A nanobody against a bacterial CaMKII association-domain protein

This site poses a problem of mixed chemistry. Aromatic loop residues lie beside a helix and strands on which hydrophobic and charged side chains are interspersed, so a binder has to cover greasy surface without leaving polar groups stranded. The target was a bacterial protein containing a calcium/calmodulin-dependent protein kinase II association domain, and the binder was a 112-residue nanobody. None of these binders was made or assayed; all structures and binding effects were computed.

Target sequence: MIPLPASEKEVLPVSSKSNTGDVDKEQDILELLRRQLQSVWDSDIATYRKTVAPDCSFFEWYIYPFRIDGLDFHMRELGVHREVLGGSPDPLEEPERVFEHEILQPRVQVYDKTAIVTYTFMVRAVLPDKVIHKSHNETRVFHNFGSDEEPDWKLVHCHKSPMATKDSLEVLRS

Starting nanobody: EVQLVESGGGLVQAGGSLRLSCVASGITLNDFAMAWYRQPPGNERDWVATIIRGITMYADSVKGRFTVSRDNAKNTLYLQMNSLEPEDTATYYCWDFLYDIWGQGTLVTVSS

Numbering runs sequentially along each chain and follows no antibody scheme. At the start, the binder's framework Trp47 lay against target Tyr64 and Pro65, its CDR2 touched Tyr64 and Leu78, and its CDR3 reached Trp61, Tyr62, Ile132 and Lys134. Every change below is to the binder, and each variant was built on the current lead and compared with it.

Ile55Ser modified CDR2, and predicted affinity rose. The isoleucine had rested against target Leu78, whereas the serine only grazed Val80. That does not explain the gain, though a small polar residue may suit this partly charged helix better. The variant became the current lead.

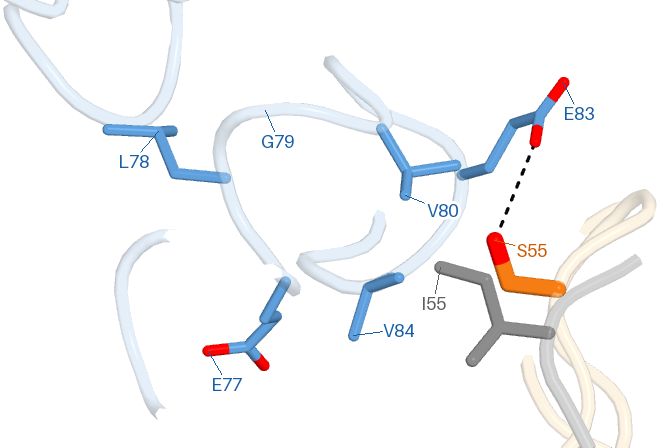
Ile55Ser near target Glu77, Leu78 and Val80, with the old side chain gray, the new one orange and target residues blue. Here and below, any dashes link polar atoms that lie close in one sampled model; the text follows the consensus of the predictions, so the two can differ.

Arg53Glu/Leu98Ile, in CDR2 and CDR3, was computed to destabilize the complex severely. Binder Arg53 had lain against target Glu83, and Leu98 against Ile132, but the variant could not be placed reliably. Putting an acid beside Glu83 is a plausible cause, although the two changes cannot be separated.

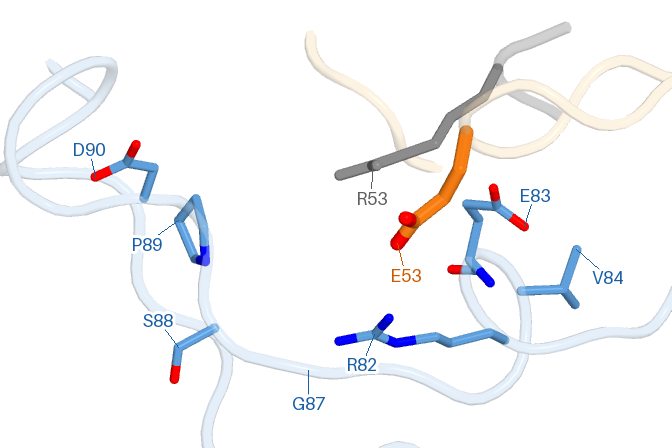
Arg53Glu with target Arg82, Glu83 and Val84.

For Trp95Tyr in CDR3, the predicted effect on binding was strongly unfavorable. The tryptophan had packed against target Tyr62, and with tyrosine no dependable binding mode emerged. Perhaps the smaller, more polar ring could not replace the broad indole face.

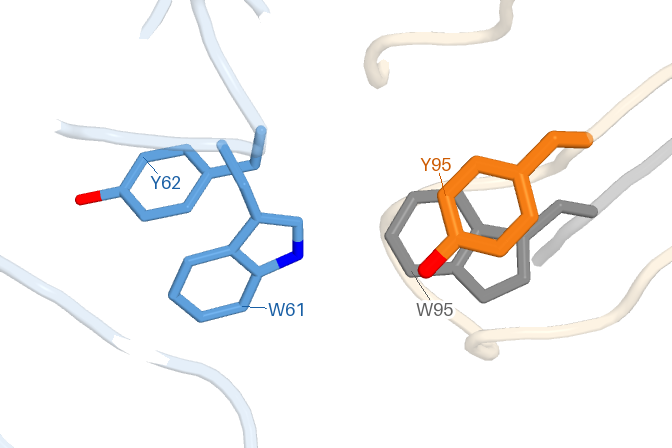
Trp95Tyr with target Trp61 and Tyr62.

With Ile52Tyr/Phe97Tyr, modelled affinity increased. Position 52 in CDR2 traded target Val84 for Ile63 and Glu77, a mixed surface that should suit a ring with a polar tip. Position 97 in CDR3 kept its packing on Trp61, Tyr62 and Lys134 and its backbone hydrogen bond to Lys134. Both changes were carried forward, with the credit undivided.

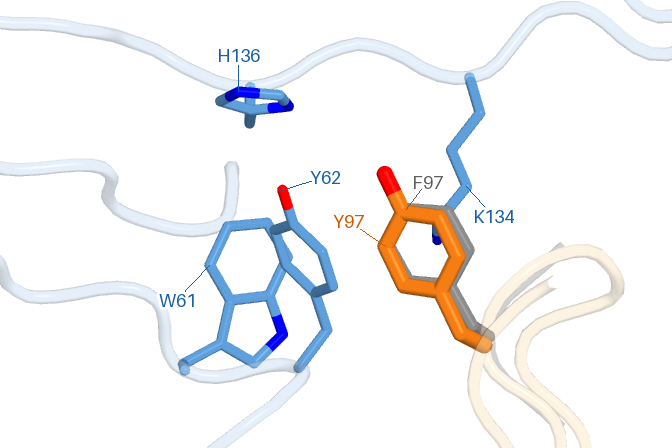
Phe97Tyr with target Trp61, Tyr62 and Lys134.

Asp31Asn in CDR1 left the predicted stability of the complex about the same. The aspartate had no consistent partner, while the asparagine packed against target Glu93 and hydrogen-bonded to it. Binder Gly26 gained a backbone hydrogen bond to Lys130, but binder Tyr99 lost Leu127. These exchanges may have cancelled, and the lead stood.

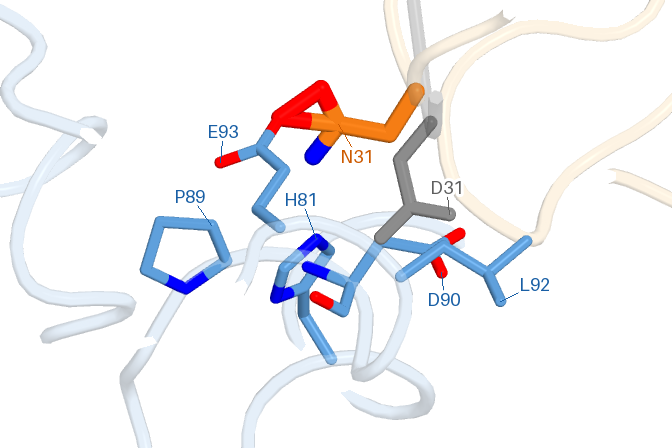
Asp31Asn with target His81, Leu92 and Glu93.

Thr50Tyr in CDR2 was predicted to be very unfavorable for binding. The threonine had packed on target Ile63 and hydrogen-bonded to its backbone, and the variant found no convincing pose. A tyrosine is probably too long to make that short-range bond.

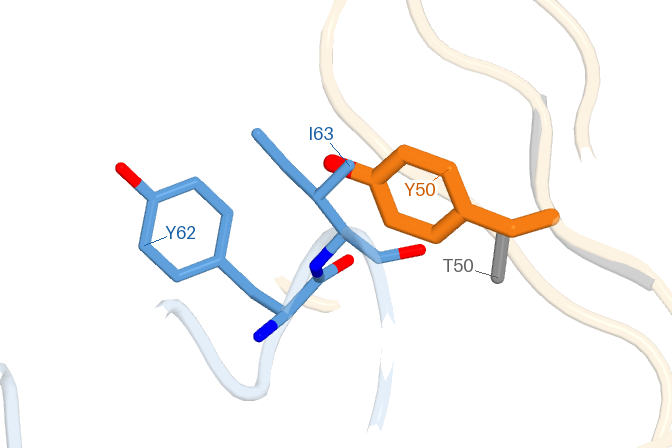
Thr50Tyr with target Tyr62 and Ile63, the variant laid onto the earlier design's pose.

Leu98Glu altered CDR3, and computed affinity fell. The leucine, by now against target Ala125, gave way to a glutamate that formed a salt bridge with target Arg97, while binder Thr50 lost its bond to the Ile63 backbone. The ion pair apparently did not repay those losses.

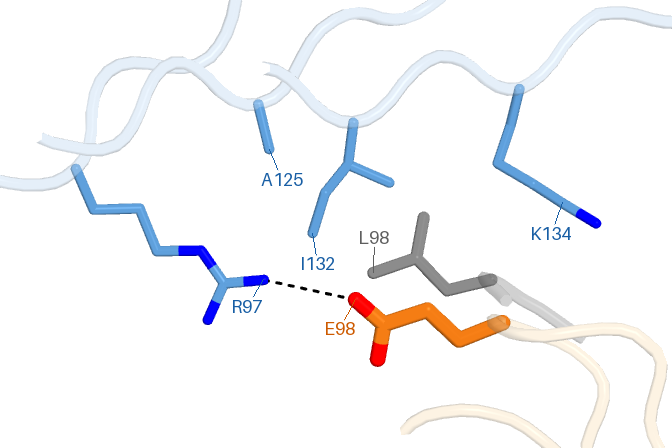
Leu98Glu with target Arg97, Ala125 and Ile132.

Thr50Met greatly destabilized the modelled complex. Methionine still touched target Ile63, but it had no hydroxyl to offer the backbone, and the binder shifted. Taken with the tyrosine result, this suggests that position 50 needs a short hydrogen-bonding side chain.

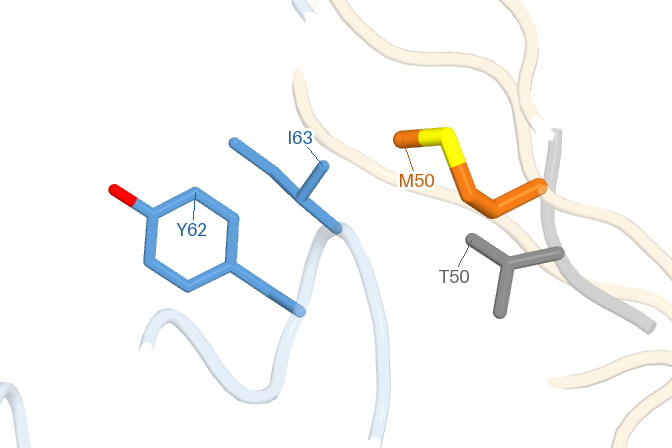
Thr50Met with target Tyr62 and Ile63.

The computed effect of Asp100Ser in CDR3 was unfavorable. The aspartate had made a salt bridge to target Lys134 and a hydrogen bond to Ser168, whereas the serine only hydrogen-bonded to Lys134. A neutral hydroxyl was presumably a poorer partner for the lysine.

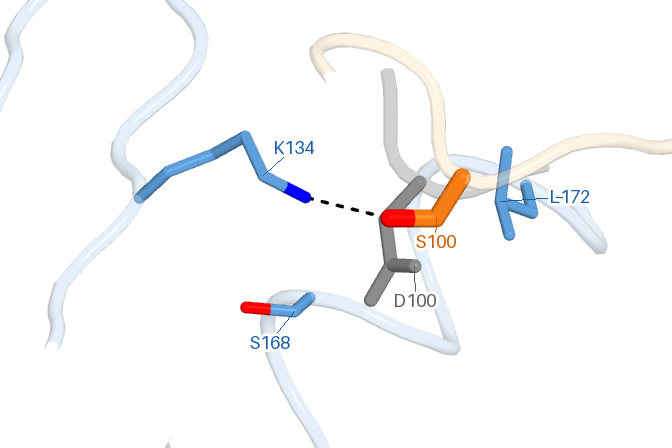
Asp100Ser with target Lys134 and Ser168.

Gly54Ser/Met57Phe modified CDR2, and expected affinity went up. Gly54 had merely brushed target Val80, but Ser54 hydrogen-bonded to Glu77, with both side-chain and backbone bonds, and binder Ser55 joined in. Phe57 kept methionine's partners, Ile63, Tyr64 and Phe73, now meeting that largely aromatic patch with a ring. Either change could have helped, and both entered the lead.

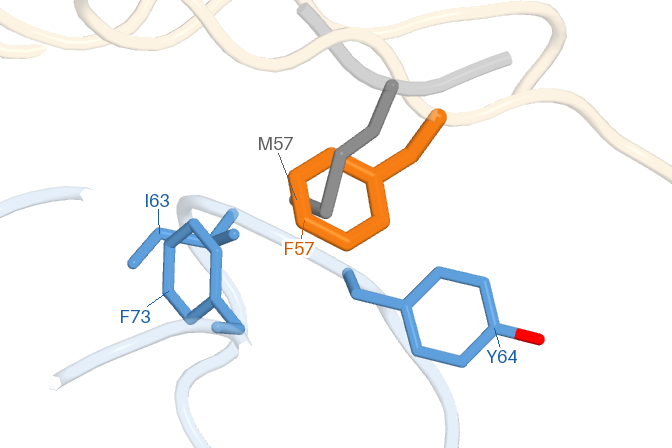
Met57Phe with target Ile63, Tyr64 and Phe73.

Asp31Asn, tried on this new lead, left the modelled complex about as stable as before. The aspartate had grazed target Leu85, and the asparagine grazed His81 as well. Such marginal contact may explain why the charge mattered little, and Asp31 stayed.

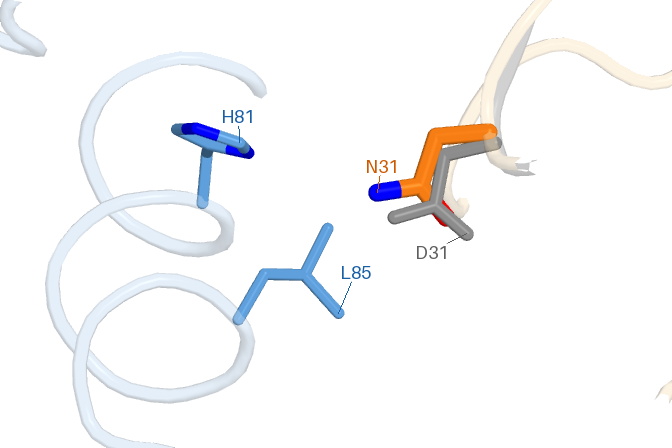
Asp31Asn with target His81 and Leu85.

Tyr52Leu/Phe57Tyr was unfavorable for predicted binding. Position 52 kept target Ile63 but lost Phe73, and position 57 kept Ile63 and Phe73 but lost Tyr64. The binder moved, Ser54 gave up its bonds to target Glu77, and Ser55 came off Phe73. The original rings may have braced CDR2, though neither change can be blamed alone.

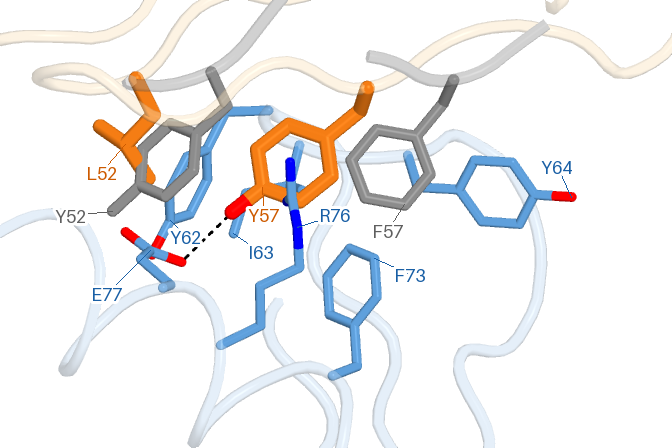
Tyr52Leu/Phe57Tyr with target Ile63, Tyr64, Phe73 and Glu77.

Arg53Gly removed a CDR2 side chain, and predicted affinity improved. The arginine had been leaning on target His81, while glycine only skimmed Glu77 and Val80. In CDR1, Asn30 gained target Val84 and Phe32 left target Phe99 and gained Val80, though Asp31 came near the like charge of Glu83. Removing bulk seems to have let CDR1 settle onto the helix, and this became the current lead.

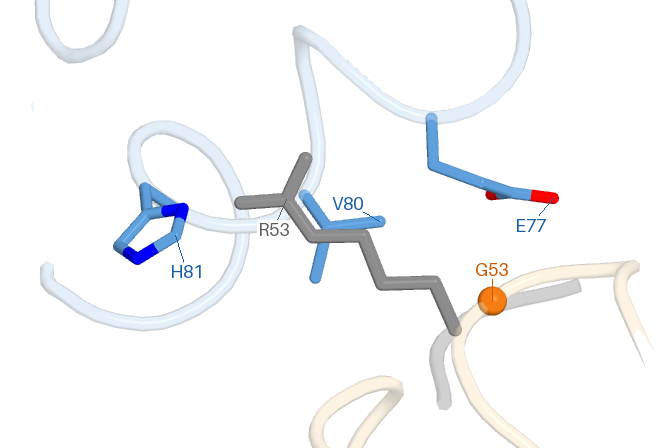
Arg53Gly with target Glu77, Val80 and His81.

Ala33Phe/Ser55Lys was predicted to destabilize the complex markedly. In CDR1, Phe33 added target Ile63 to alanine's contact with Tyr62. Ser55 had packed on Phe73 and Glu77 and hydrogen-bonded to Arg76 and Glu77, but lysine held no lasting contact. The pose shifted, and CDR1 lost its new contacts with Val80 and Val84. Either larger side chain could have displaced the binder, and the lead was kept.

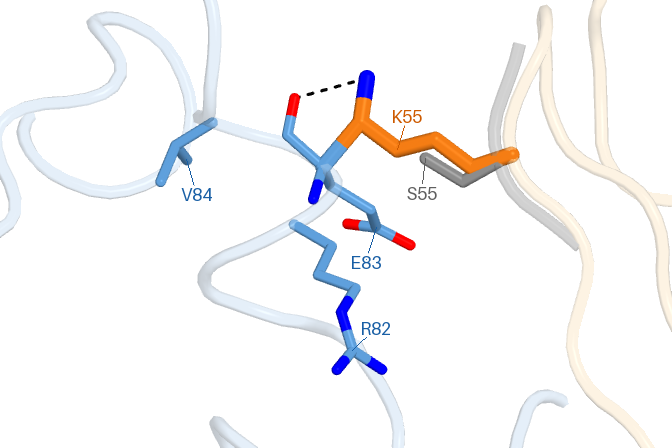
Ser55Lys with target Arg82, Glu83 and Val84, the old binder laid onto the new pose.

For Tyr58Ser/Tyr97Arg, the modelled effect on binding was highly unfavorable. Position 58 in CDR2 lost a slight contact with target Tyr64. Arg97 kept Tyr62 but lost the packing and backbone bond to Lys134, possibly through charge repulsion. Binder Tyr52 gained target Val84 and Ser54 bonded to Glu83, while CDR1 lost contacts with Val80, His81 and Val84. Which change drove this is uncertain.

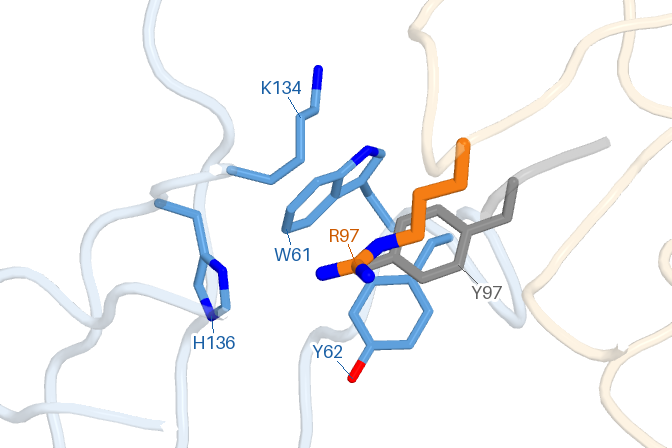
Tyr97Arg with target Trp61, Tyr62 and Lys134.

With Gly26Ala/Tyr97Asp, computed affinity dropped sharply. Position 26 in CDR1 lost a faint contact with target Asp129. Asp97 kept Tyr62 and the backbone bond, and replaced packing on Lys134 with a salt bridge. Yet the pose moved, and although binder Asp31 reached Val84, Asn30 left it and Phe32 slipped from Val80 and His81 to target Phe99. Charge pairing did not rescue this combination.

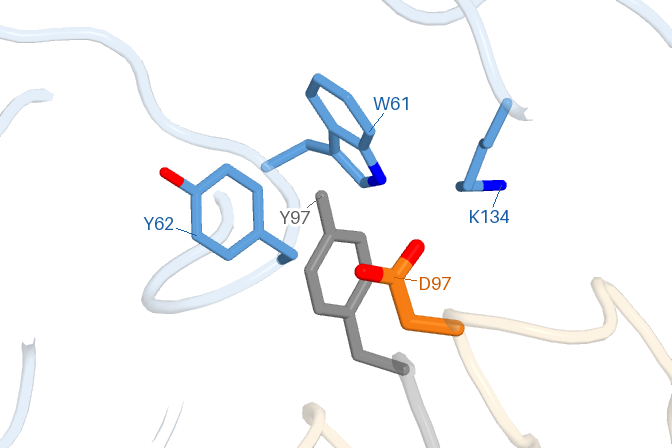
Tyr97Asp with target Trp61, Tyr62 and Lys134.

Tyr97Phe strongly destabilized the predicted complex. Phenylalanine kept the contacts with target Tyr62 and Lys134, backbone bond included, and added Trp61. Elsewhere, Asn30, Phe32 and Ser55 lost packing on target Val84, Val80 and Glu77, respectively. This single change showed that the hydroxyl mattered in this lead's model, but the local contacts do not say why.

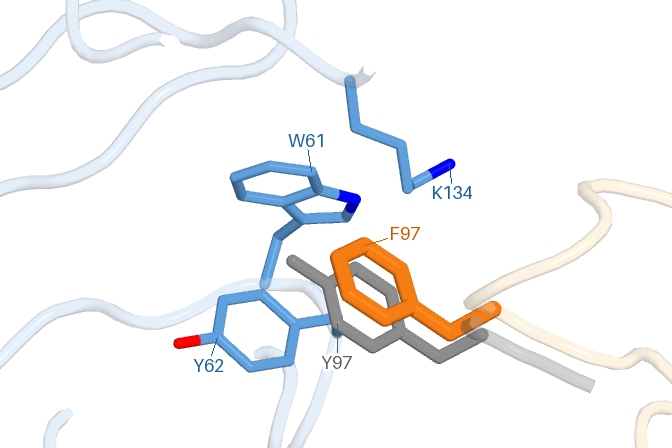
Tyr97Phe with target Trp61, Tyr62 and Lys134.

The best design overall was therefore the lead that emerged from Arg53Gly, carrying Ile52Tyr/Arg53Gly/Gly54Ser/Ile55Ser/Met57Phe/Phe97Tyr. It was predicted to bind far better than the starting nanobody, and its interface was modelled with confidence.

Final nanobody: EVQLVESGGGLVQAGGSLRLSCVASGITLNDFAMAWYRQPPGNERDWVATIYGSSTFYADSVKGRFTVSRDNAKNTLYLQMNSLEPEDTATYYCWDYLYDIWGQGTLVTVSS

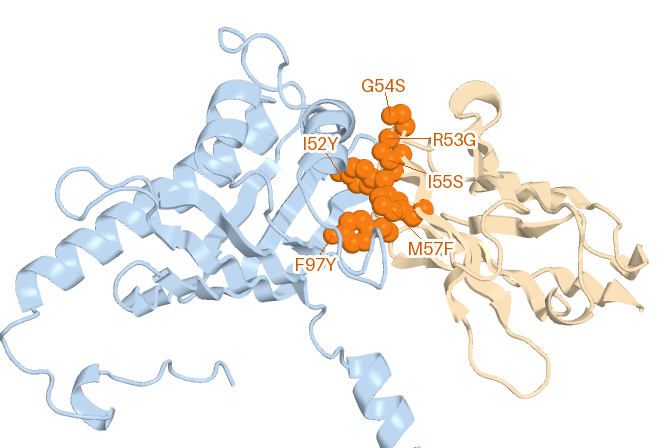
The whole final complex, with the target pale blue, the binder pale orange and side chains that differ from the start as orange spheres.

Against this target, the predictions favor aromatic cover for the loop and the neighboring Phe73. Binder Trp95 and Tyr97 meet target Tyr62, Trp47 meets Tyr64 and Pro65, and Tyr52 and Phe57 share Ile63 and Phe73, with Tyr52 also hydrogen-bonding to His81. Among these rings, binder position 50 is best left as threonine, bonded to the Ile63 backbone. Along the helix, the models prefer small CDR2 residues: serines at 54 and 55 to bond with target Glu77, and glycine at 53, which appears to let binder Phe32 lie across Val80, His81, Val84 and Leu85. On the strands, they favor backbone bonds from binder Tyr97 and Leu98 to target Lys134, with Tyr99 on Lys130 and Ile132. Aspartate was preferred to serine at binder position 100, although its salt bridge was not among the final contacts, and position 31 accepted aspartate or asparagine.

The predictions argue against long side chains at binder position 50, tyrosine at 95, glutamate at 98, and replacing Tyr97, even with phenylalanine. Added bulk at 33 and 55 is also suspect, though those changes were tried only together. Above all, they discourage trading packing for a new salt bridge when contacts elsewhere in the interface come loose.